Engineer: The target is methylmalonyl-CoA/ethylmalonyl-CoA epimerase from Actinomycetes, and the binder is a 90-residue helical minibinder.

Target sequence: MRLTQVAQHADDLDRAAEFYQRLLGSPPVARFDPPGLLFFDLDGVRLLLDRNAPSALLYLRVDDVAAAIARLGTGTVVVSEPHVIFTHEDDALGPAGHDEWQAFVKDPEGNTVGLIAFAPRA

Starting binder: NELYKFLLELGRFIFKEIKKIDDEEELREFFEKNKGILEELIAYFQRKVEEVEDEDERFIYWNKKVQVFMILGQLKRMFKRKLAEIRRRQ

In silico complex, binder last:
């Protein structure tokens, strides 16, 4: 069994496209308007933004959480600032010997989006 | 905002100290004490999740509950490994 698609609610696909293009560093892979479907590629998983979709809580891996927030611009709502939440001592939930950084932001549609980075423990 | 730092430091302390234990009885006492503390923290955060009305504040408490579950899960895995190590030396 493999994950193939996740969905987020979006009423304004122009705003959603701008935000997710900045966050992901890539343009949409498809847009159908009408009826209002916007697709991004999350490394082989489709991200669907749609007016009628319920939202999922997504945690997106980035190289650096603070840098990712900076890419989004100074108007971005930060629900939780970047901080280390956990140090991995084994490989069960992430790479051993790494600190897990997390932050949470709001996209322009009001969805909470999680950001995760793994940094070697100093 | 200091709460996340407290939880991180608590987890790091627990993980550091369990590595030093070479006695099975001491290991079990350390494990049971810290498991109890972590379970109390989980219960506290669950109560906050149930009582807080603001969606963003509730989300933050939920996330801290998950953080403590991750600490507890890692503690359980380290305990199992350490117990096996001690028993191999006996």
């Amino acid at each position: 069994m493999r994950l193939t698609q996740v969905a987020q609610h979006a009423d304004d696909l122009d705003r959603a496209a701008e935000f997710y293009q900045r966050l992901l560093g890539s343009p949409p892979v498809a847009r159908f308007d009408p009826p209002g479907l916007l697709f991004f590629d999350l490394d082989g998983v489709r991200l669907l933004l749609d007016r009628n979709a319920p939202s999922a809580l997504l945690y997106l891996r980035v190289d650096d959480v603070a840098a990712a927030i900076a890419r989004l611009g100074t108007g971005t709502v930060v629900v939780s600032e970047p901080h280390v939440i956990f140090t991995h001592e084994d490989d069960a939930l992430g790479p051993a010997g790494h600190d897990e950084w997390q932050a949470f932001v709001k996209d322009p549609e009001g969805n909470t989006v999680g950001l995760i980075a793994f940094a070697p423990r100093a | 905002n200091e709460l996340y730092k407290f939880l991180l430091e608590l987890g790091r302390f627990i993980f550091k100290e369990i590595k030093k234990i070479d006695d099975e009885e001491e290991l079990r006492e350390f494990f049971e004490k810290n498991k109890g503390i972590l379970e109390e923290l989980i219960a506290y955060f669950q109560r906050k999740v149930e009582e807080v009305e603001d969606e963003d504040e509730r989300f933050i408490y939920w996330n801290k509950k998950v953080q403590v579950f991750m600490i507890l899960g890692q503690l359980k895995r380290m305990f199992k490994r350490k117990l096996a190590e001690i028993r191999r030396r006996q």

What is the site like?

Analyst: It is mostly strands, including the target's His83 to His88 and Phe104, beside a loop carrying Glu89, Asp90, Ala92 and Leu93. The binder meets it with helices 1 and 3. All structures and binding changes here are computed predictions, not laboratory measurements.

Engineer: The first step makes two substitutions in the binder's helix 3, I60T and R77Y. Say whether they raise predicted binding.

Analyst: They don't; they lower it sharply, so the starting design remains the running best. The binder's Arg77 forms a salt bridge with the target's Asp90 and rests against Ala92, whereas neutral tyrosine only grazes Asp90. The smaller Thr60 also gives up most of its contact with the target's Val79. Either loss could contribute.

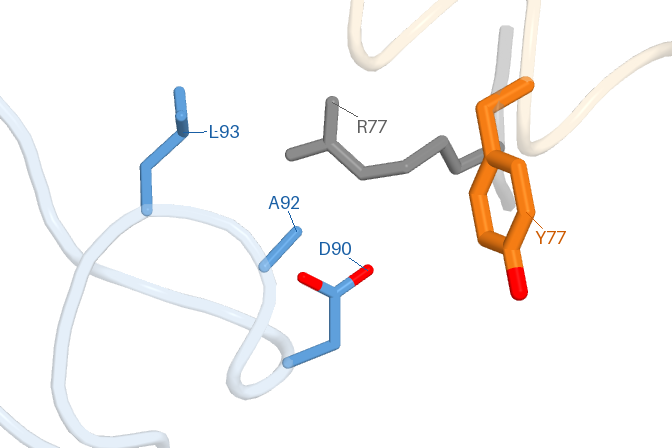
R77Y near the target's Asp90, Ala92 and Leu93, with the old side chain gray, the new one orange and target residues blue. Each close-up shows one of several predicted models, with close polar atoms joined by dashes; the text goes by what most predictions agree on, which may be fewer bonds.

Engineer: Does the variant with N63Q and K82R, both in helix 3, hold the target more tightly?

Analyst: Seemingly yes, in the prediction, and it becomes the running best. The binder's Gln63 keeps asparagine's contact with the target's Phe104 and, being one carbon longer, reaches a hydrogen bond with the target's Tyr59. Position 82 makes no lasting contact either way. That suggests glutamine is responsible, though the pair isn't separated.

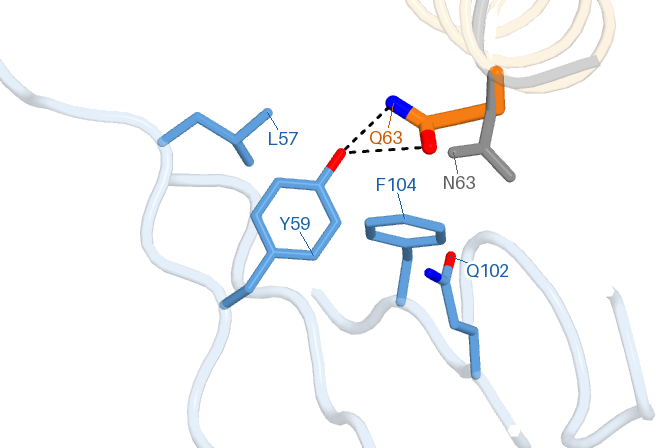
N63Q beside the target's Leu57, Tyr59, Gln102 and Phe104.

Engineer: Will the target be bound less tightly after N1S and Q63H?

Analyst: No, about equally tightly by prediction, so neither is kept. The binder's His63 still lies against the target's Phe104, but hydrogen-bonds to His83 instead of Tyr59. One polar link may substitute for the other. The binder's first residue stays off the interface.

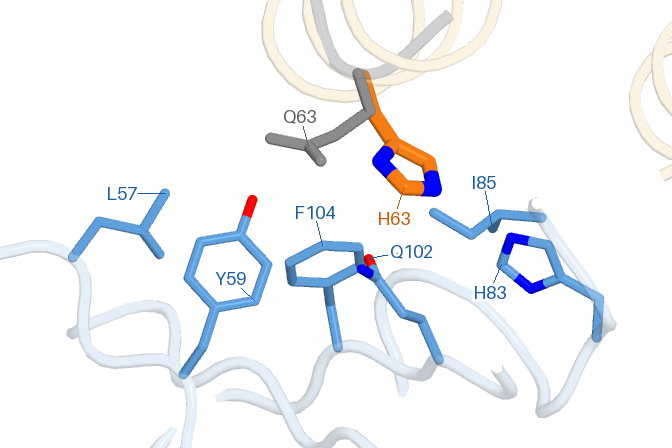
Q63H among the target's Tyr59, His83 and Phe104.

Engineer: How should L8K, in helix 1, rank against the running best?

Analyst: Below it in predicted binding. The binder's Leu8 sits against the target's Val84 and Phe86, and lysine keeps only Val84. A charged tip probably suits this nonpolar patch poorly, so leucine stays.

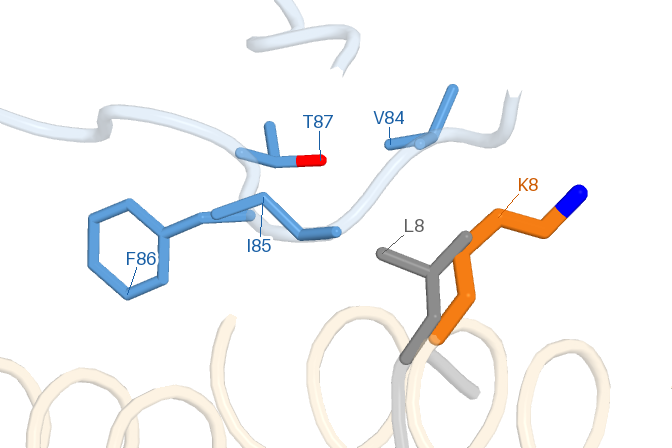
L8K facing the target's Val84, Ile85, Phe86 and Thr87.

Engineer: Suppose someone swaps in Y4Q, also in helix 1. Is that an upgrade?

Analyst: Yes, a predicted upgrade, and it joins N63Q and K82R in the running best. Both tyrosine and glutamine lie against the target's His83. Elsewhere, the binder's Ile60 regains a contact with the target's Val79 that lapsed with N63Q and K82R, while Leu8 loses the target's Phe86. A slimmer polar side chain may let the helices settle better, but the contacts offer no clear explanation.

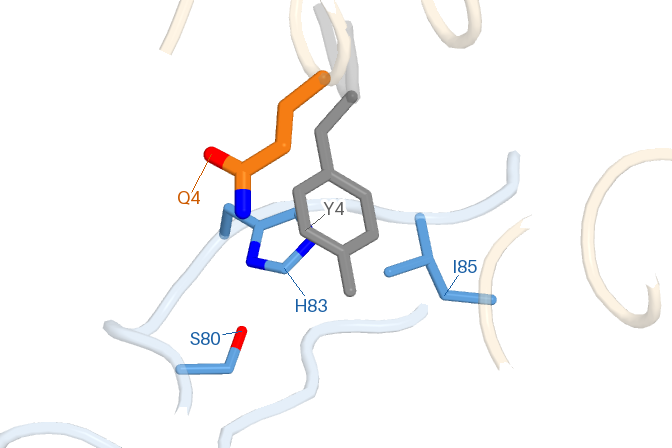
Y4Q near the target's Ser80, His83 and Ile85.

Engineer: Say whether L8A with M78W raises predicted binding.

Analyst: It doesn't; it lowers it, and both are dropped. The binder's Ala8 is too short to do more than brush the target's Val84, while Trp78 in helix 3 touches the target's Glu89 as methionine does. The binder's Arg12 also loses its hydrogen bond to the target's Thr87, and Arg81 its salt bridge to Asp90. Lost packing or added bulk could be the cause.

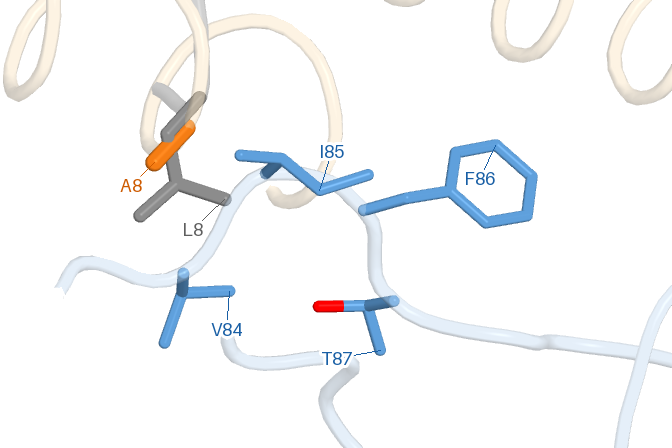
L8A opposite the target's Val84, Phe86 and Thr87.

Engineer: Does a variant with Q4Y and V52A grip the target more tightly?

Analyst: Seemingly not; its predicted grip loosens. The restored Tyr4 touches the target's His83 just as Gln4 does, and the binder's position 52 is in a loop off the interface. This fits the earlier preference for glutamine, which stays, although V52A may contribute.

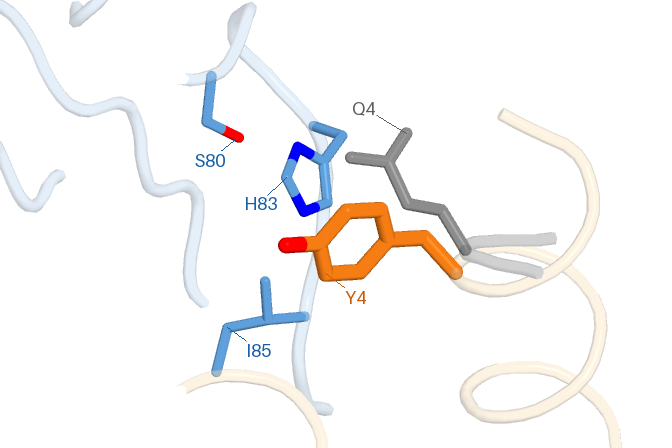
Q4Y alongside the target's Ser80, His83 and Ile85.

Engineer: Will the target be bound less tightly after K16R in helix 1?

Analyst: No, it is expected to be bound about as tightly. Both side chains are positive and neither engages the target consistently. The running best keeps Lys16.

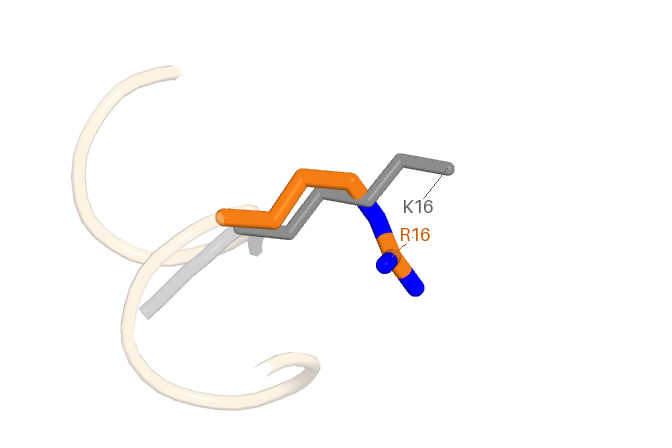
K16R, with no target residue close enough to be drawn.

Engineer: Where does E29A rank against the running best?

Analyst: Level with it in computed binding, and it isn't adopted. The binder's position 29 is in helix 2, off the interface, so removing its charge costs no target contact.

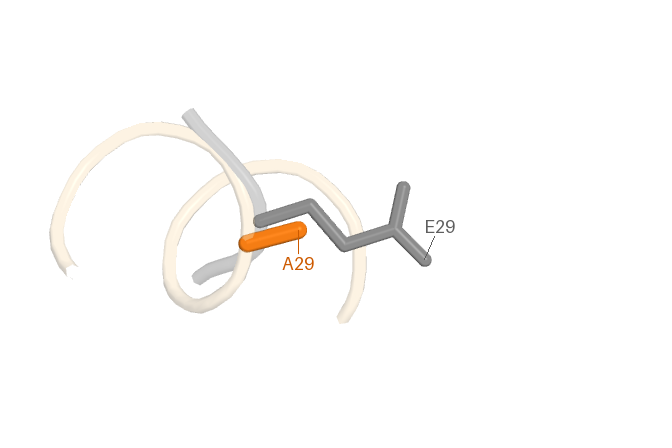
E29A, with no target residue within drawing range.

Engineer: Suppose E2N and F6K go into helix 1. Would that improve binding?

Analyst: No, it is a predicted downgrade, and the running best stands. Neither position holds a contact with the target before or after, so contacts don't explain it. Losing phenylalanine might disturb the binder's own packing, but that is conjecture.

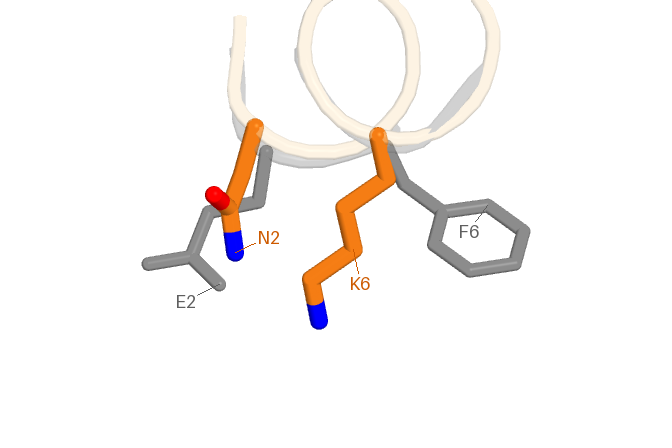
E2N and F6K, with no target residue near enough to show.

Engineer: Say whether L8E raises predicted binding.

Analyst: It doesn't; it lowers it greatly, so leucine stays. Glutamate still touches the target's Val84, but the binder's Arg12 loses its hydrogen bond to the target's Thr87. A carboxylate is costly to shield from water, which plausibly makes it a poor neighbor for valine.

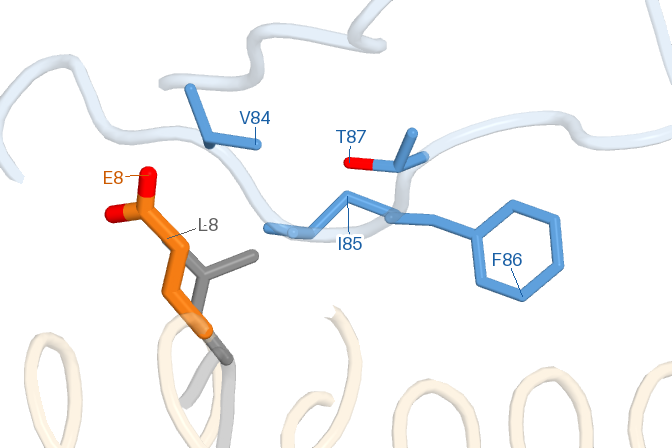
L8E next to the target's Val84, Phe86 and Thr87.

Engineer: Does the variant with Q4Y and M70W hold on more tightly?

Analyst: Seemingly not; the modelled hold weakens, and neither is kept. In helix 3, the binder's Met70 nestles against the target's Ile85, Phe86 and Leu93. Tryptophan keeps these and adds His88 and Glu100, while the binder's Tyr4 reaches Ile85 as well as His83. More contact evidently need not help. Tyrosine is already disfavored at position 4, so tryptophan's own effect is unclear.

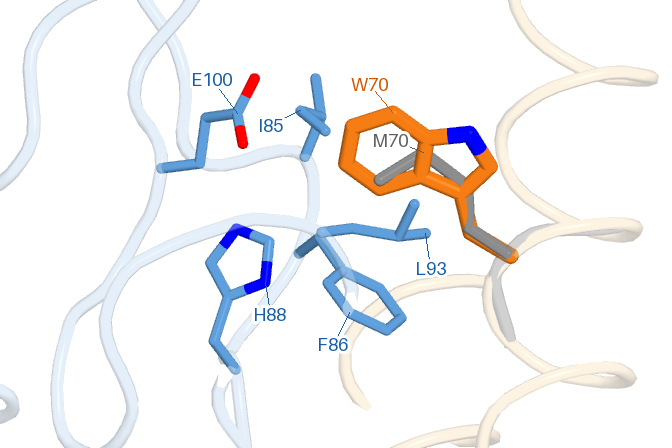
M70W among the target's Ile85, Phe86, His88, Leu93 and Glu100.

Engineer: Will the target be bound less tightly after Q4R and D56S?

Analyst: Yes, much less tightly in the prediction, and both are discarded. The binder's Arg4 still meets the target's His83. In helix 3, however, Ser56 cannot make Asp56's salt bridge to the target's Lys106, and nearby Ile60 slips off the target's Val79. The missing charge pair is a likely cause, but arginine may share the blame.

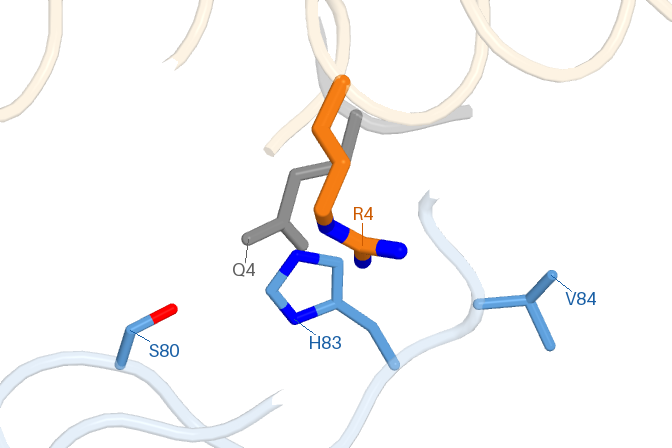
Q4R by the target's Ser80, His83 and Val84.

Engineer: How does L8R compare with the running best?

Analyst: It falls below it in predicted binding and is left out. Arginine keeps leucine's contact with the target's Val84, but the binder's Arg12 again loses the target's Thr87. With both charge signs faring worse, this spot seems to want a nonpolar side chain.

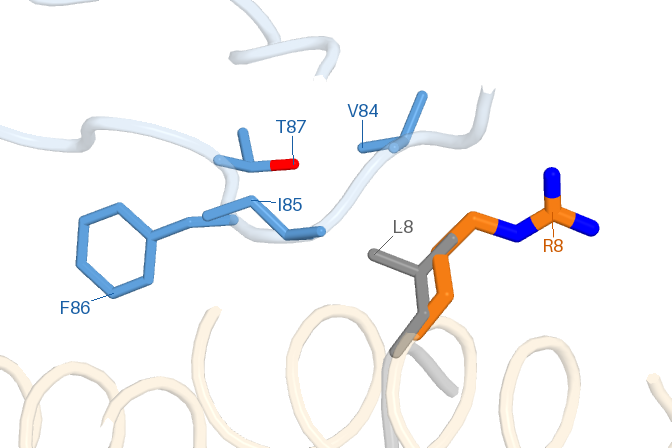
L8R against the target's Val84, Phe86 and Thr87.

Engineer: Suppose someone swaps in R77I. Is that an upgrade?

Analyst: No, a large predicted downgrade, so arginine stays. Isoleucine can't form the salt bridge with the target's Asp90, and the Ala92 contact goes too. The binder's Gln74 loses its hydrogen bonds to the backbone of the target's Thr87 and Glu89, and Met70 loses Leu93. Arg77 appears to steady this whole stretch of interface.

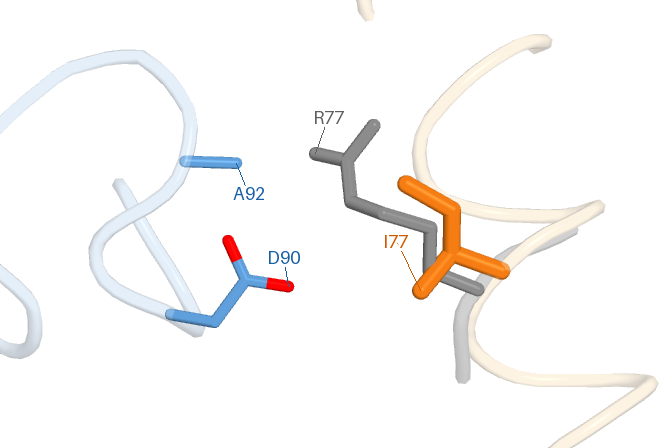
R77I near the target's Asp90 and Ala92.

Engineer: Say whether R77H raises predicted binding.

Analyst: It doesn't; it lowers it steeply, and is not kept. Histidine is shorter than arginine and mostly uncharged, and it only skims the target's Asp90 and Ala92. No other contact is lost, which suggests that arginine's own interactions matter.

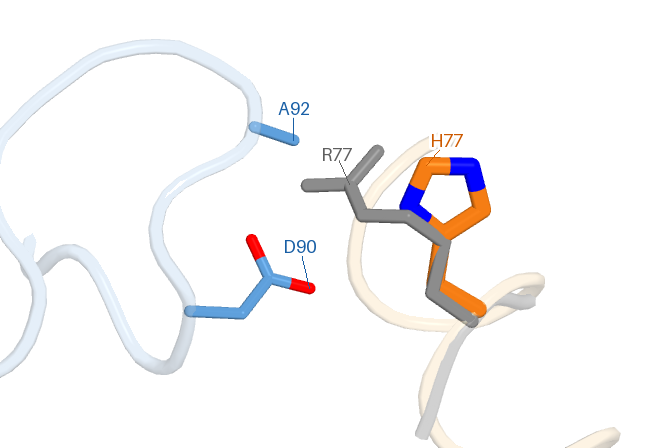
R77H facing the target's Asp90 and Ala92.

Engineer: Does the variant with K19Y and R77K hold the target more tightly?

Analyst: Seemingly not; its predicted hold is far looser, and the running best is unchanged. The binder's Lys77 keeps the salt bridge to the target's Asp90 but loses Ala92, and the binder's Gln74 loses its backbone hydrogen bonds. In helix 1, Tyr19 escapes lysine's like-charge proximity to the target's Arg121 but forfeits its salt bridge to Glu89. Either substitution could be costly.

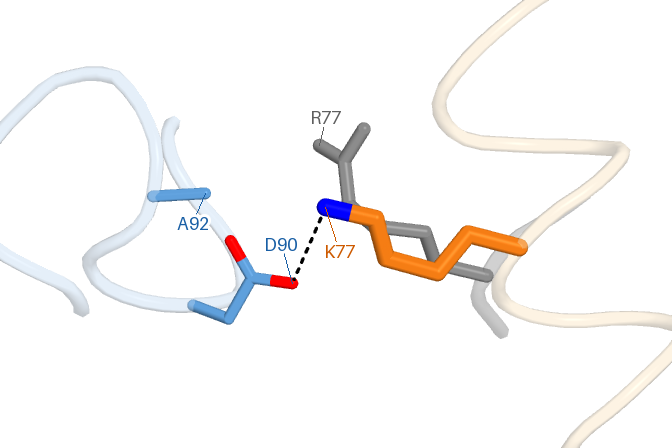
R77K beside the target's Asp90 and Ala92.

Engineer: Will the target be bound less tightly after F59W and Q67I in helix 3?

Analyst: Yes, less tightly by prediction, so both are set aside. The binder's Phe59 fits against the target's Leu57, Phe104 and Thr112. The larger tryptophan loses Thr112, and the binder's Ile60 and Trp62 lose their contacts too. Ile67 still touches the target's Ile85 but has no amide to hydrogen-bond with its backbone. These effects can't be separated.

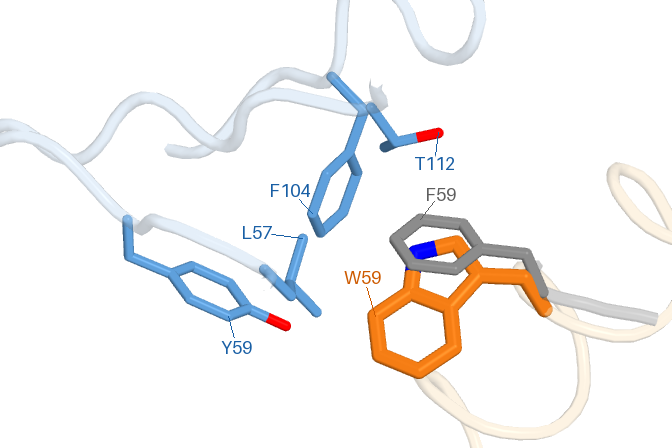
F59W among the target's Leu57, Tyr59, Phe104 and Thr112.

Engineer: How should F15M with R77K rank against the running best?

Analyst: Far below it in predicted binding. In helix 1, Met15 keeps the target's Glu89 but loses phenylalanine's contact with Phe86. The binder's Lys77 again pairs with the target's Asp90 without reaching Ala92. Lysine is never tried alone, but both large drops suggest that charge is not enough, and that arginine's reach and flat guanidinium group matter.

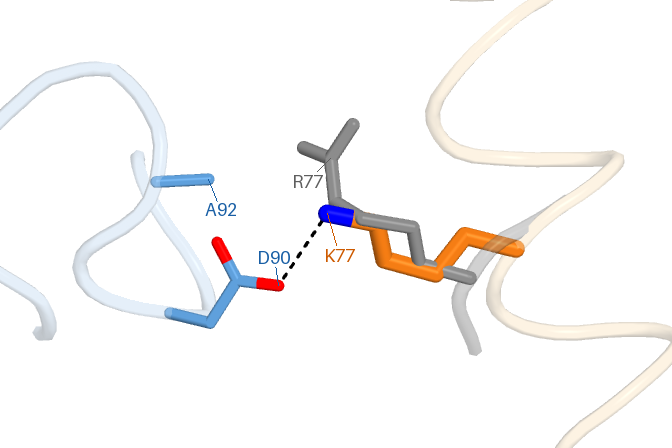
R77K opposite the target's Asp90 and Ala92.

Engineer: Which design is best overall?

Analyst: The one carrying Y4Q, N63Q and K82R. It is predicted to bind far better than the start, with a confidently modelled interface.

Final binder: NELQKFLLELGRFIFKEIKKIDDEEELREFFEKNKGILEELIAYFQRKVEEVEDEDERFIYWQKKVQVFMILGQLKRMFKRRLAEIRRRQ

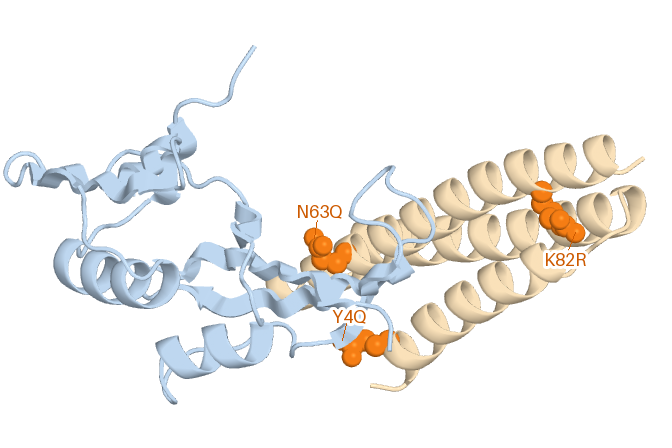
The whole final complex, with the target pale blue, the binder pale orange and side chains that differ from the start as orange spheres.

Engineer: So what does this target want from a binder?

Analyst: The predictions most clearly favor arginine at binder position 77, against the target's Asp90 and Ala92, and leucine at 8, against Val84. They prefer glutamine to tyrosine at 4, beside the target's His83. At 63 they favor a polar side chain that hydrogen-bonds while touching the target's Phe104, with glutamine and histidine looking comparable.

Evidence from paired substitutions is less certain. It supports keeping the binder's Asp56 and Lys19 for salt bridges to the target's Lys106 and Glu89, Phe15, Phe59 and Met70 for nonpolar packing, and Gln67 for its backbone hydrogen bond. The binder's Arg12, Gln74 and Arg81 are never substituted, but their polar links disappear in several variants predicted to be weaker.

The predictions disfavor replacing the binder's Arg77, even with lysine, and putting a charged or tiny side chain at 8. No variant adding tryptophan at 59, 70 or 78 is predicted to help, and the substitutions at 16 and 29 make little difference.